# Fitting a nanobody to an anti-sigma F factor antagonist

The target, an anti-sigma F factor antagonist from Methanobrevibacter: MELIKNKDESSLDVKIIGRLDTNTAPILEKELSNDLPDIKELTFDFEELFYISSAGLRVILSTQKIMNAQGKMLIKNVNGLVMEVFDATGFVDILTIE

The starting nanobody: EVQLVESGGGLVQPGGSLRLSCAASGFTADVSVDSWVRQAPGKGLEWIGRIIEDIPTTYNPSLKSLVTISRDNSKNTLYLQMNSLRAEDTATYYCAKLVLNDLPGGGLSLKMYWGQGTTVTVSS

Computed backbone of the complex, before any changes:
């Protein structure tokens, strides 16, 4: 898994490349805990995210809860496989997806 | 051993209220995705609603005004509050938990675990 981060004042863009699974989800969580303070607008780019596990879903959920309190979170470029997971779990009802 | 145990069913008069509980044990899930489902005698399964952790996400539109789903994460227990009960709400009520499993070579499979059910009878 590779993360491409671009932070500008209160905006943070995060592109996730590869897999968000049990081994990589903690890495994303740690990076976000360092970067999210003072962020008002968080955008995830899932264009090259090909897999998400339950551990990955937990990190997305906790991040959405944090951003509900301090700003906005947007997820873009979700592929069909990841979108099916969001639909089946109900995450589409709590996430903002373009 | 994973286990889902429903409780709180029984006989209730029309117009009454009832709260059902579902205790979960043995699950090692990163996210709790849970549902309530019911089956009236001689009918198919009717989905009631879904909750992700302690956030209710979706309710069956025909039941939305009658039910509230909640979860106590500290007790690992799912609740279904039902109000203004009618004879048509007579059913066996099940809790269900969605568990995600990784597939070899990538991808996900979803497995639904079910409790044994608790019976609610609405009768005068």
């Amino acid at each position: 898994m590779e993360l491409i981060k671009n932070k500008d004042e209160s905006s943070l863009d995060v592109k996730i490349i590869g897999r968000l699974d049990t081994n990589t989800a903690p890495i994303l969580e740690k990076e976000l805990s360092n970067d999210l303070p003072d962020i008002k607008e968080l955008t995830f780019d899932f264009e090259e995210l090909f897999y998400i596990s339950s551990a990955g879903l937990r990190v997305i959920l906790s991040t959405q809860k944090i951003m509900n309190a301090q700003g906005k979170m947007l997820i873009k470029n979700v592929n069909g496989l990841v979108m099916e997971v969001f639909d089946a779990t109900g995450f589409v009802d709590i996430l903002t997806i373009e | 051993e994973v286990q889902l145990v429903e409780s709180g069913g029984g006989l209730v008069q029309p117009g009454g209220s009832l709260r059902l509980s579902c205790a979960a044990s043995g699950f090692t899930a990163d996210v709790s995705v849970d549902s309530w489902v019911r089956q009236a005698p001689g009918k198919g399964l009717e989905w009631i609603g879904r909750i992700i952790e302690d956030i209710p996400t979706t309710y069956n539109p025909s039941l939305k005004s009658l039910v509230t789903i909640s979860r106590d994460n500290s007790k690992n227990t799912l609740y279904l509050q039902m109000n203004s009960l009618r004879a048509e709400d007579t059913a066996t009520y099940y809790c269900a938990k969605l568990v995600l499993n990784d597939l070899p070579g990538g991808g996900l499979s979803l497995k639904m675990y079910w409790g044994q059910g608790t019976t609610v009878t609405v009768s005068s």

The site is largely helical. Target Leu57, Leu61, Val85, Phe91 and Ile94 offer hydrophobic surface, target Arg58, Lys65 and Asp93 carry charges, and target Tyr51, Ser53, Ser54 and Thr89 supply hydroxyl groups.

All structures and outcomes here are computed predictions, untested by experiment. Numbering runs sequentially along each chain, without an antibody scheme, and residues belong to the binder unless marked as the target's. Each round mutates the working design, the best so far.

## The CDR1 and CDR3 contacts

Round 1 makes Leu98→Arg in CDR3, where leucine rests against target Thr89. For this variant, we'd expect weaker binding than the working design's. Arginine only grazes target Ala88, and Arg50 loses contact with target Gly90. A long, charged side chain probably fits this spot poorly.

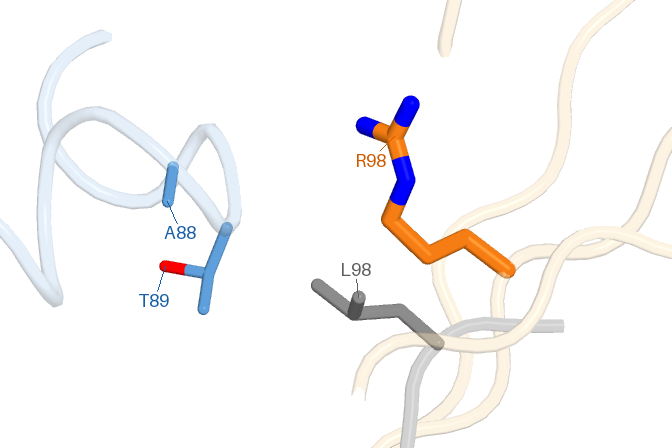
Leu98→Arg near target Ala88 and Thr89, with the old side chain gray, the new one orange and target residues blue. These views use one predicted model apiece and draw its polar contacts as dashes; the discussion ignores those that don't recur across predictions.

Round 2 makes Asp30→Gln in CDR1, where aspartate hydrogen-bonds to target Ser54 and the backbone of target Ala55. With this mutation, binding is predicted to stay flat. Glutamine loses those bonds but still touches both residues, and its backbone bonds to target Arg58, perhaps compensating. Asp30 stays.

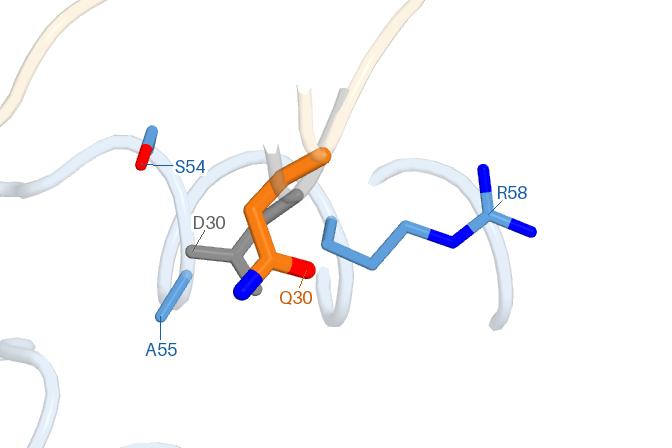
Asp30→Gln with target Ser54, Ala55 and Arg58.

Round 3, Val33→Thr, puts a hydroxyl on a CDR1 side chain lying against target Thr89. Predicted affinity stays level. Threonine hydrogen-bonds to that residue's backbone, while Leu98 loses its contact there and Thr57 meets target Asp93. The trade appears even, and Val33 remains.

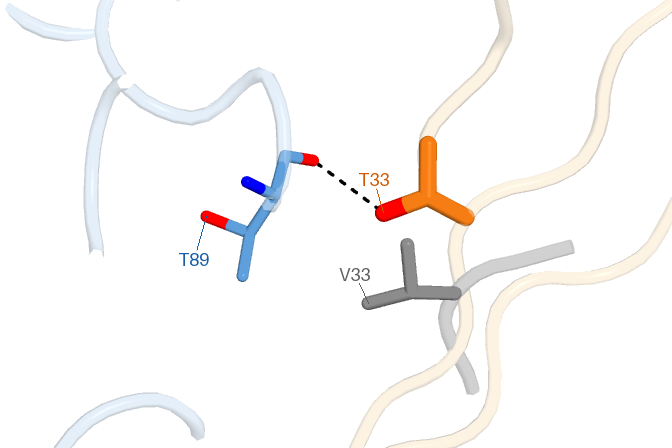
Val33→Thr beside target Thr89.

Round 4 combines Leu98→Val/Leu100→Pro/Leu108→Arg, replacing CDR3 leucines that touch target Thr89, Ser54 and Val85, respectively. Computed affinity turns out far lower, and the binder cannot be placed reliably. Lost hydrophobic surface or a distorted loop could be responsible, but no single mutation can be blamed.

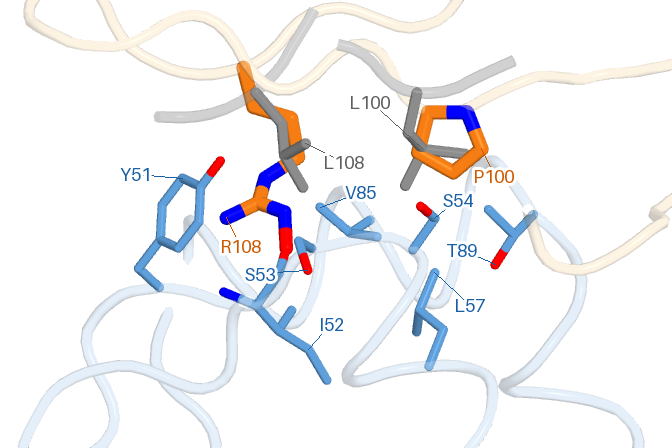
Leu108→Arg and Leu100→Pro near target Ser54, Val85 and Thr89.

## CDR2 along the target helix

Round 5, Asp54→Phe, replaces the salt-bridge partner of target Lys65. The variant is predicted to underperform the working design. Its pose is uncertain, so we can only infer that an acidic group suits the lysine's surroundings better than a bulky ring.

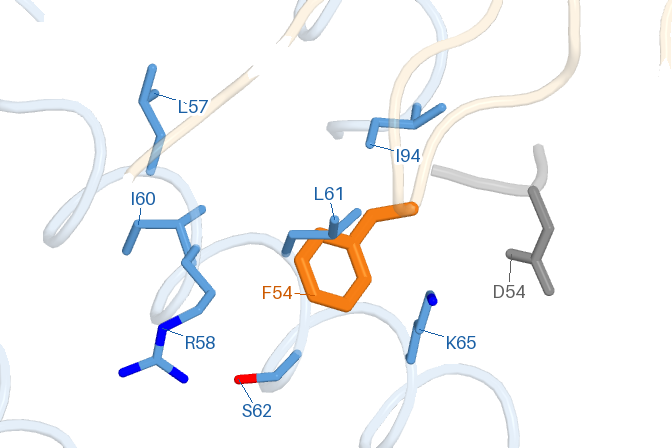
Asp54→Phe laid onto the earlier design's pose, near target Arg58, Leu61 and Lys65.

Round 6, Glu53→Arg, reverses the charge of a residue touching target Leu61. We'd expect this variant to bind more weakly than the working design. No dependable pose emerges, though repulsion from target Arg58 or Lys65 is plausible. The starting sequence remains the working design.

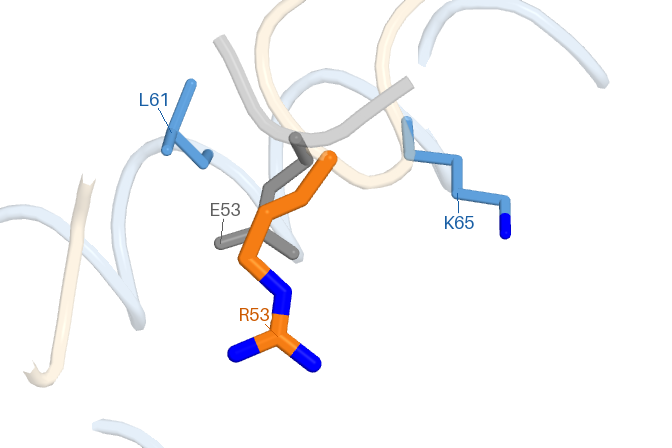
Glu53→Arg with target Leu61 and Lys65.

Round 7 makes Ile55→Trp, where isoleucine leans on target Lys65. With this mutation, predicted binding goes up. Tryptophan spreads across target Leu61, Gln64, Lys65 and Ile94. Elsewhere, Leu98 gains target Ala88, Asp30 loses its hydrogen bond to target Ser54, and Val31 trades target Leu57 and Phe91 for that serine. The broad ring probably buries enough surface to outweigh the losses, and Trp55 is carried forward.

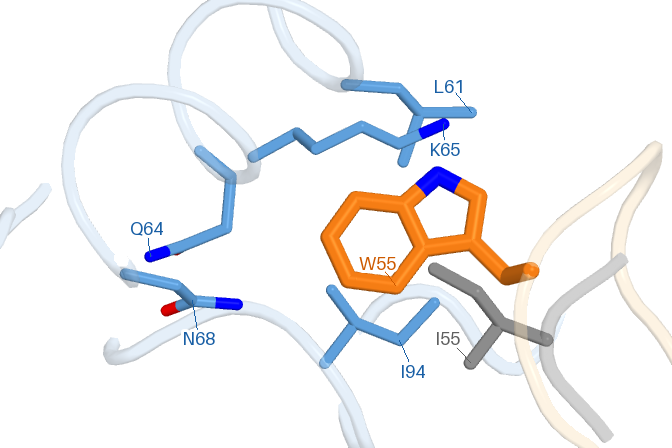
Ile55→Trp with target Leu61, Gln64, Lys65, Asn68 and Ile94.

Round 8, Trp55→Val, puts a small side chain over that same patch. Modelled affinity falls relative to the working design. Valine only brushes target Lys65, and although Asp30 and Val31 recover their earlier contacts, it seems too short to replace the ring. Trp55 stays.

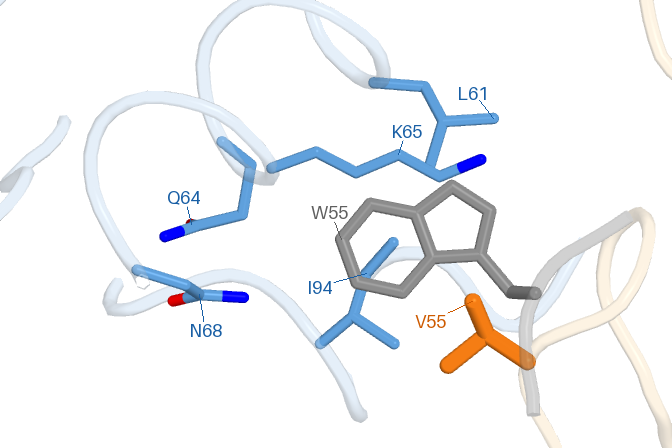
Trp55→Val with target Leu61, Gln64, Lys65, Asn68 and Ile94.

## The hydrophobic center and the rim

Round 9 makes Val31→Phe in CDR1, where valine now touches target Ser54 and Arg58. Predicted affinity turns out far higher. Phenylalanine keeps target Arg58 and reaches target Leu57 and Phe91, probably filling hydrophobic space that valine leaves open. Asp30 and Thr58 lose their packing against target Ser54 and Asp93, respectively. Phe31 joins the working design.

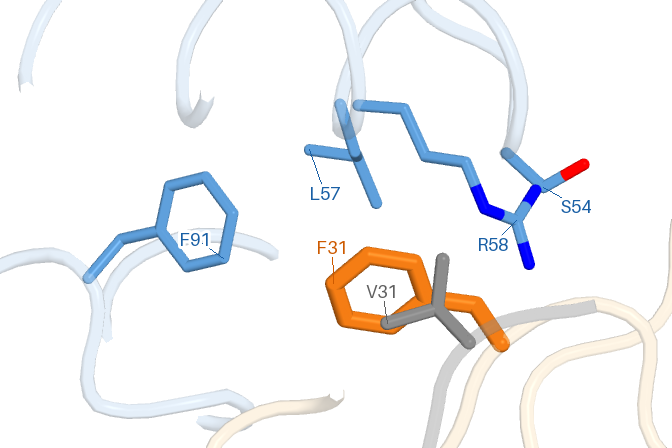
Val31→Phe with target Ser54, Leu57, Arg58 and Phe91.

Round 10, Gly106→Ala, adds a methyl group where CDR3 skims target Arg19 and Tyr51. The variant is predicted to perform like the working design. Alanine makes no lasting contact, suggesting a peripheral position, and Gly106 is retained.

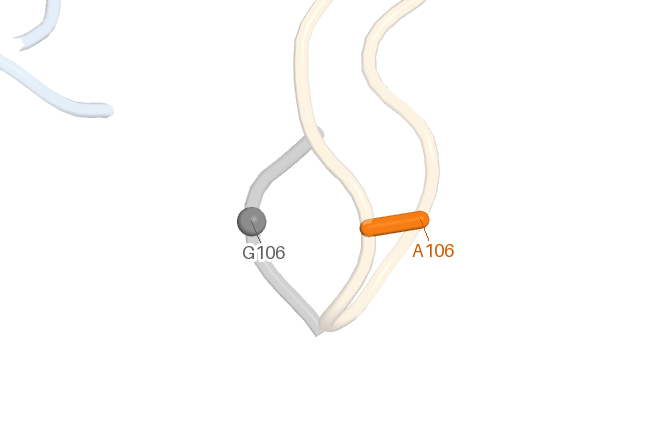
Gly106→Ala, with the old binder laid onto the new pose and no target residue close enough to draw.

Round 11 makes Ile52→His in CDR2, where isoleucine sits against target Gly90, Phe91 and Ile94. Here we'd expect weaker binding than the working design's. Histidine keeps target Phe91 and Ile94 and hydrogen-bonds to the backbone of target Thr89, while Leu100 shifts from that threonine to target Ser54. The new bond probably fails to repay the cost of burying a polar ring.

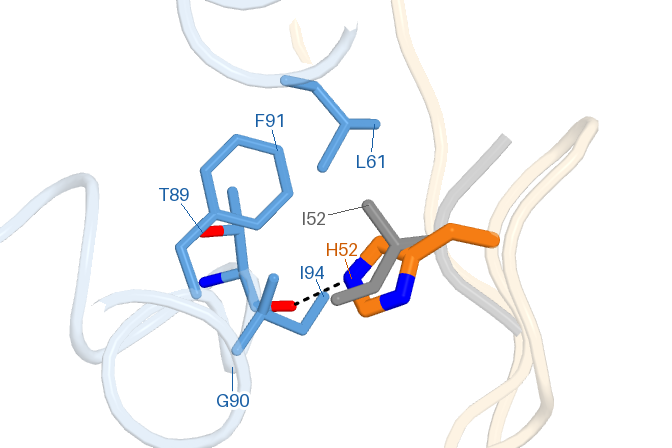
Ile52→His with target Leu61, Thr89, Gly90, Phe91 and Ile94.

## CDR3 around target Ser54

Round 12 makes Asp102→Lys. In the working design, this aspartate hydrogen-bonds to both the side chain and backbone of target Ser54. With lysine, predicted binding goes down sharply, and no reliable pose is found. Lysine is longer and cannot accept hydrogen bonds as a carboxylate does, which may explain the drop.

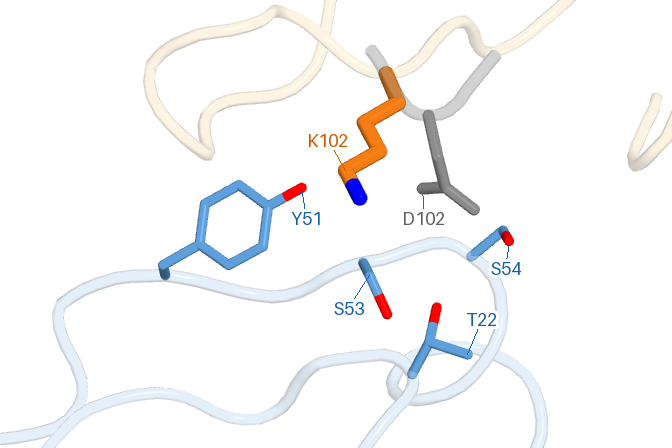
Asp102→Lys laid onto the earlier design's pose, with target Thr22, Tyr51, Ser53 and Ser54.

Round 13, Leu100→His, replaces a leucine that now contacts target Thr89. Computed affinity falls far below the working design's. Histidine lies against target Ser54 instead. The position may prefer an aliphatic side chain, though this shift alone hardly explains so large a loss.

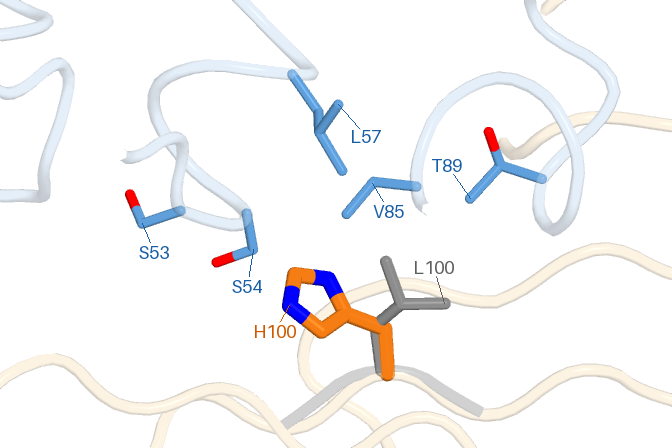
Leu100→His with target Ser53, Ser54, Leu57, Val85 and Thr89.

Round 14, Asp102→Ile, swaps the hydrogen-bonding partner of target Ser54 for a branched hydrocarbon. Predicted affinity turns out far lower, with the binder's placement uncertain. Since isoleucine is neutral, lysine's positive charge was probably not the whole problem.

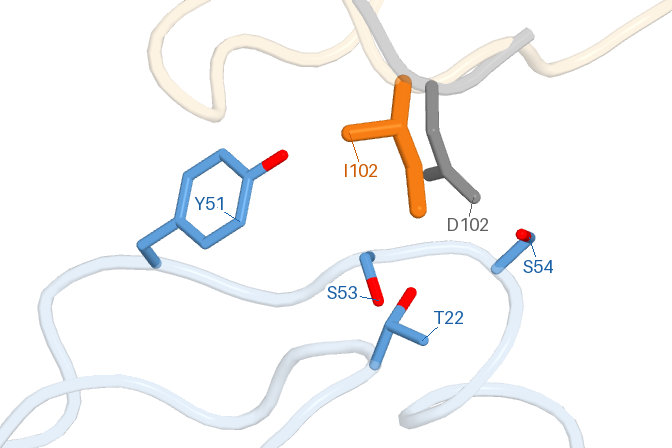
Asp102→Ile with target Thr22, Tyr51, Ser53 and Ser54.

## The acidic side chains of CDR2 and CDR3

Round 15 makes Glu53→Tyr, where glutamate now forms a salt bridge with target Arg58. In the prediction, the variant matches the working design. Tyrosine lies along target Arg58 and Leu61, so packing apparently substitutes for charge pairing. Glu53 is kept.

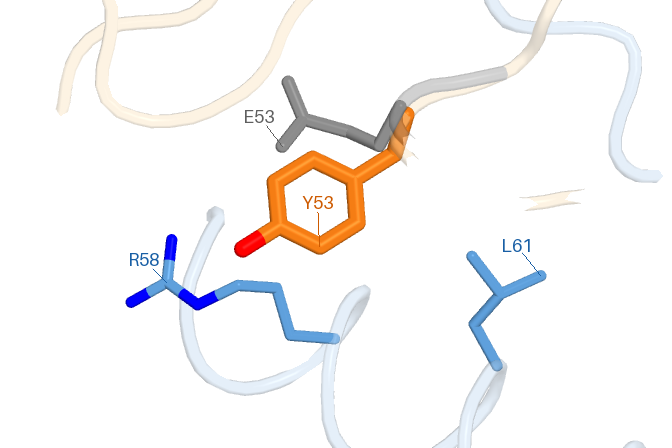
Glu53→Tyr with target Arg58 and Leu61.

Round 16, Asp54→Glu, lengthens a residue that by now only grazes target Leu61 and Lys65. We'd expect binding on par with the working design's. Glutamate finds no steady partner, suggesting that polarity or charge matters more here than a particular contact. Asp54 remains.

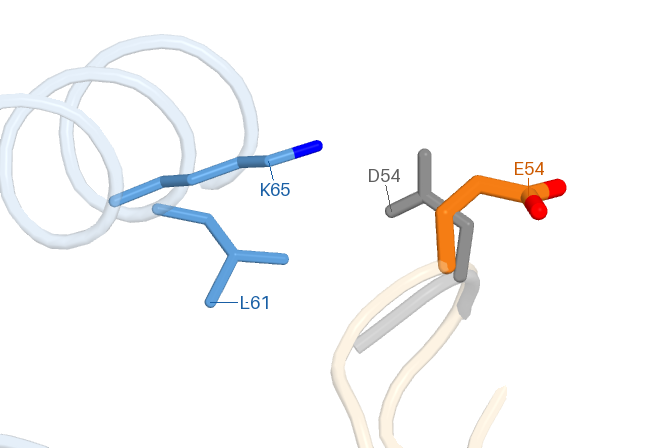
Asp54→Glu with target Leu61 and Lys65.

Round 17, Asp102→Ser, offers target Ser54 a hydroxyl in place of the carboxylate. With this mutation, modelled binding goes down steeply. Serine makes only glancing contact with target Ser53 and Ser54, and the hydrogen bonds disappear. Polarity alone seems insufficient without aspartate's reach and charge, so Asp102 stays.

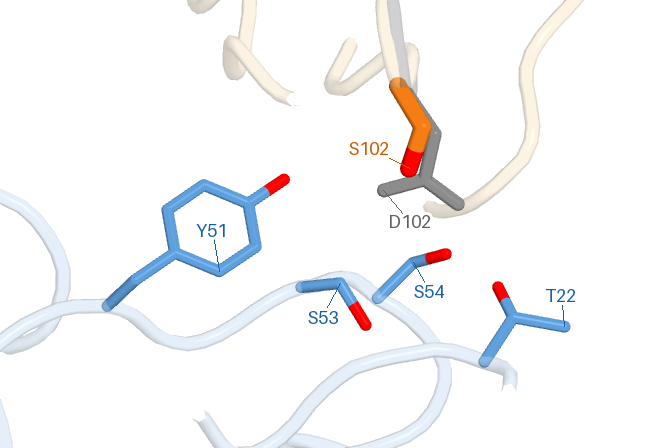
Asp102→Ser with target Thr22, Tyr51, Ser53 and Ser54.

## Across the three loops

Round 18 combines Ser32→Tyr/Pro56→Gly/Leu100→Val. Ser32 and Pro56 have no stable target contact, while Leu100 touches target Thr89. Predicted affinity rises relative to the working design, and all three mutations are kept.

The new residues touch little: Tyr32 has no steady partner, Gly56 brushes target Ile94, and Val100 skims target Thr89. Elsewhere, Ile52 gains target Leu61, Thr58 regains target Asp93, Trp55 exchanges target Ile94 for target Asn68, and Leu98 leaves target Ala88. CDR2 may be settling more snugly, but the gain cannot be assigned to any one mutation.

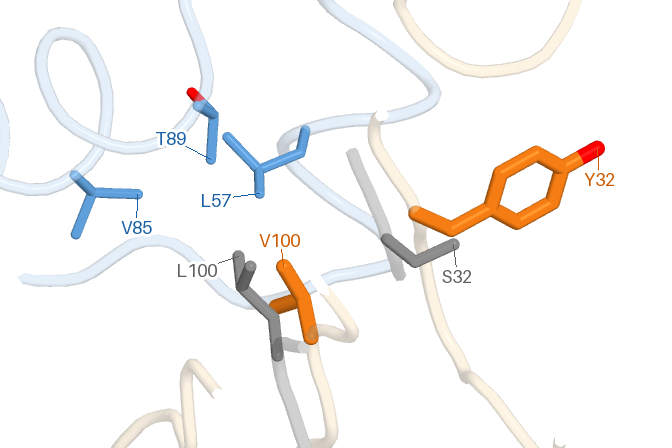
Leu100→Val and Ser32→Tyr, with target Leu57, Val85 and Thr89.

## The whole interface

The best design overall carries Val31→Phe/Ser32→Tyr/Ile55→Trp/Pro56→Gly/Leu100→Val. Its interface is modelled with confidence, and it is predicted to bind far better than the start.

Its sequence: EVQLVESGGGLVQPGGSLRLSCAASGFTADFYVDSWVRQAPGKGLEWIGRIIEDWGTTYNPSLKSLVTISRDNSKNTLYLQMNSLRAEDTATYYCAKLVVNDLPGGGLSLKMYWGQGTTVTVSS

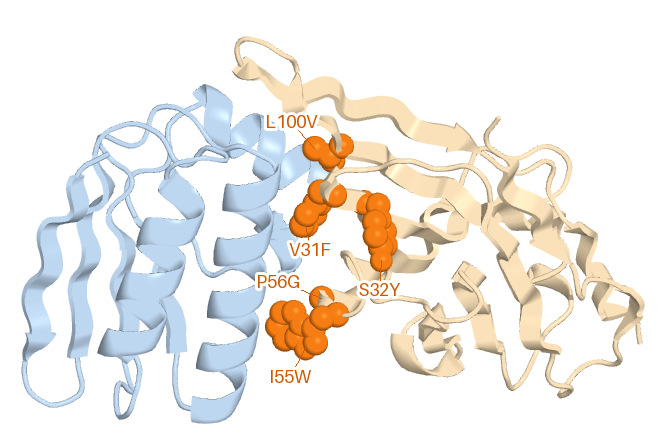
The final complex, with the target pale blue, the binder pale orange and side chains that differ from the start as orange spheres.

The predictions favor large aromatic side chains along the target helix: Phe31 against target Leu57, Arg58, Leu61 and Phe91, and Trp55 across target Leu61, Gln64, Lys65 and Asn68. Nonpolar Ile52 covers the hydrophobic center. In CDR3, they favor Asp102 hydrogen-bonded to target Ser54, leucine at 98 against target Thr89, and an aliphatic residue at 100.

They leave some freedom at binder positions 30, 33 and 106, and accept glutamate or tyrosine at 53 and either acidic residue at 54. They disfavor arginine at 53 or 98, histidine at 52 or 100, phenylalanine at 54, valine at 31 or 55, and every replacement tried for Asp102.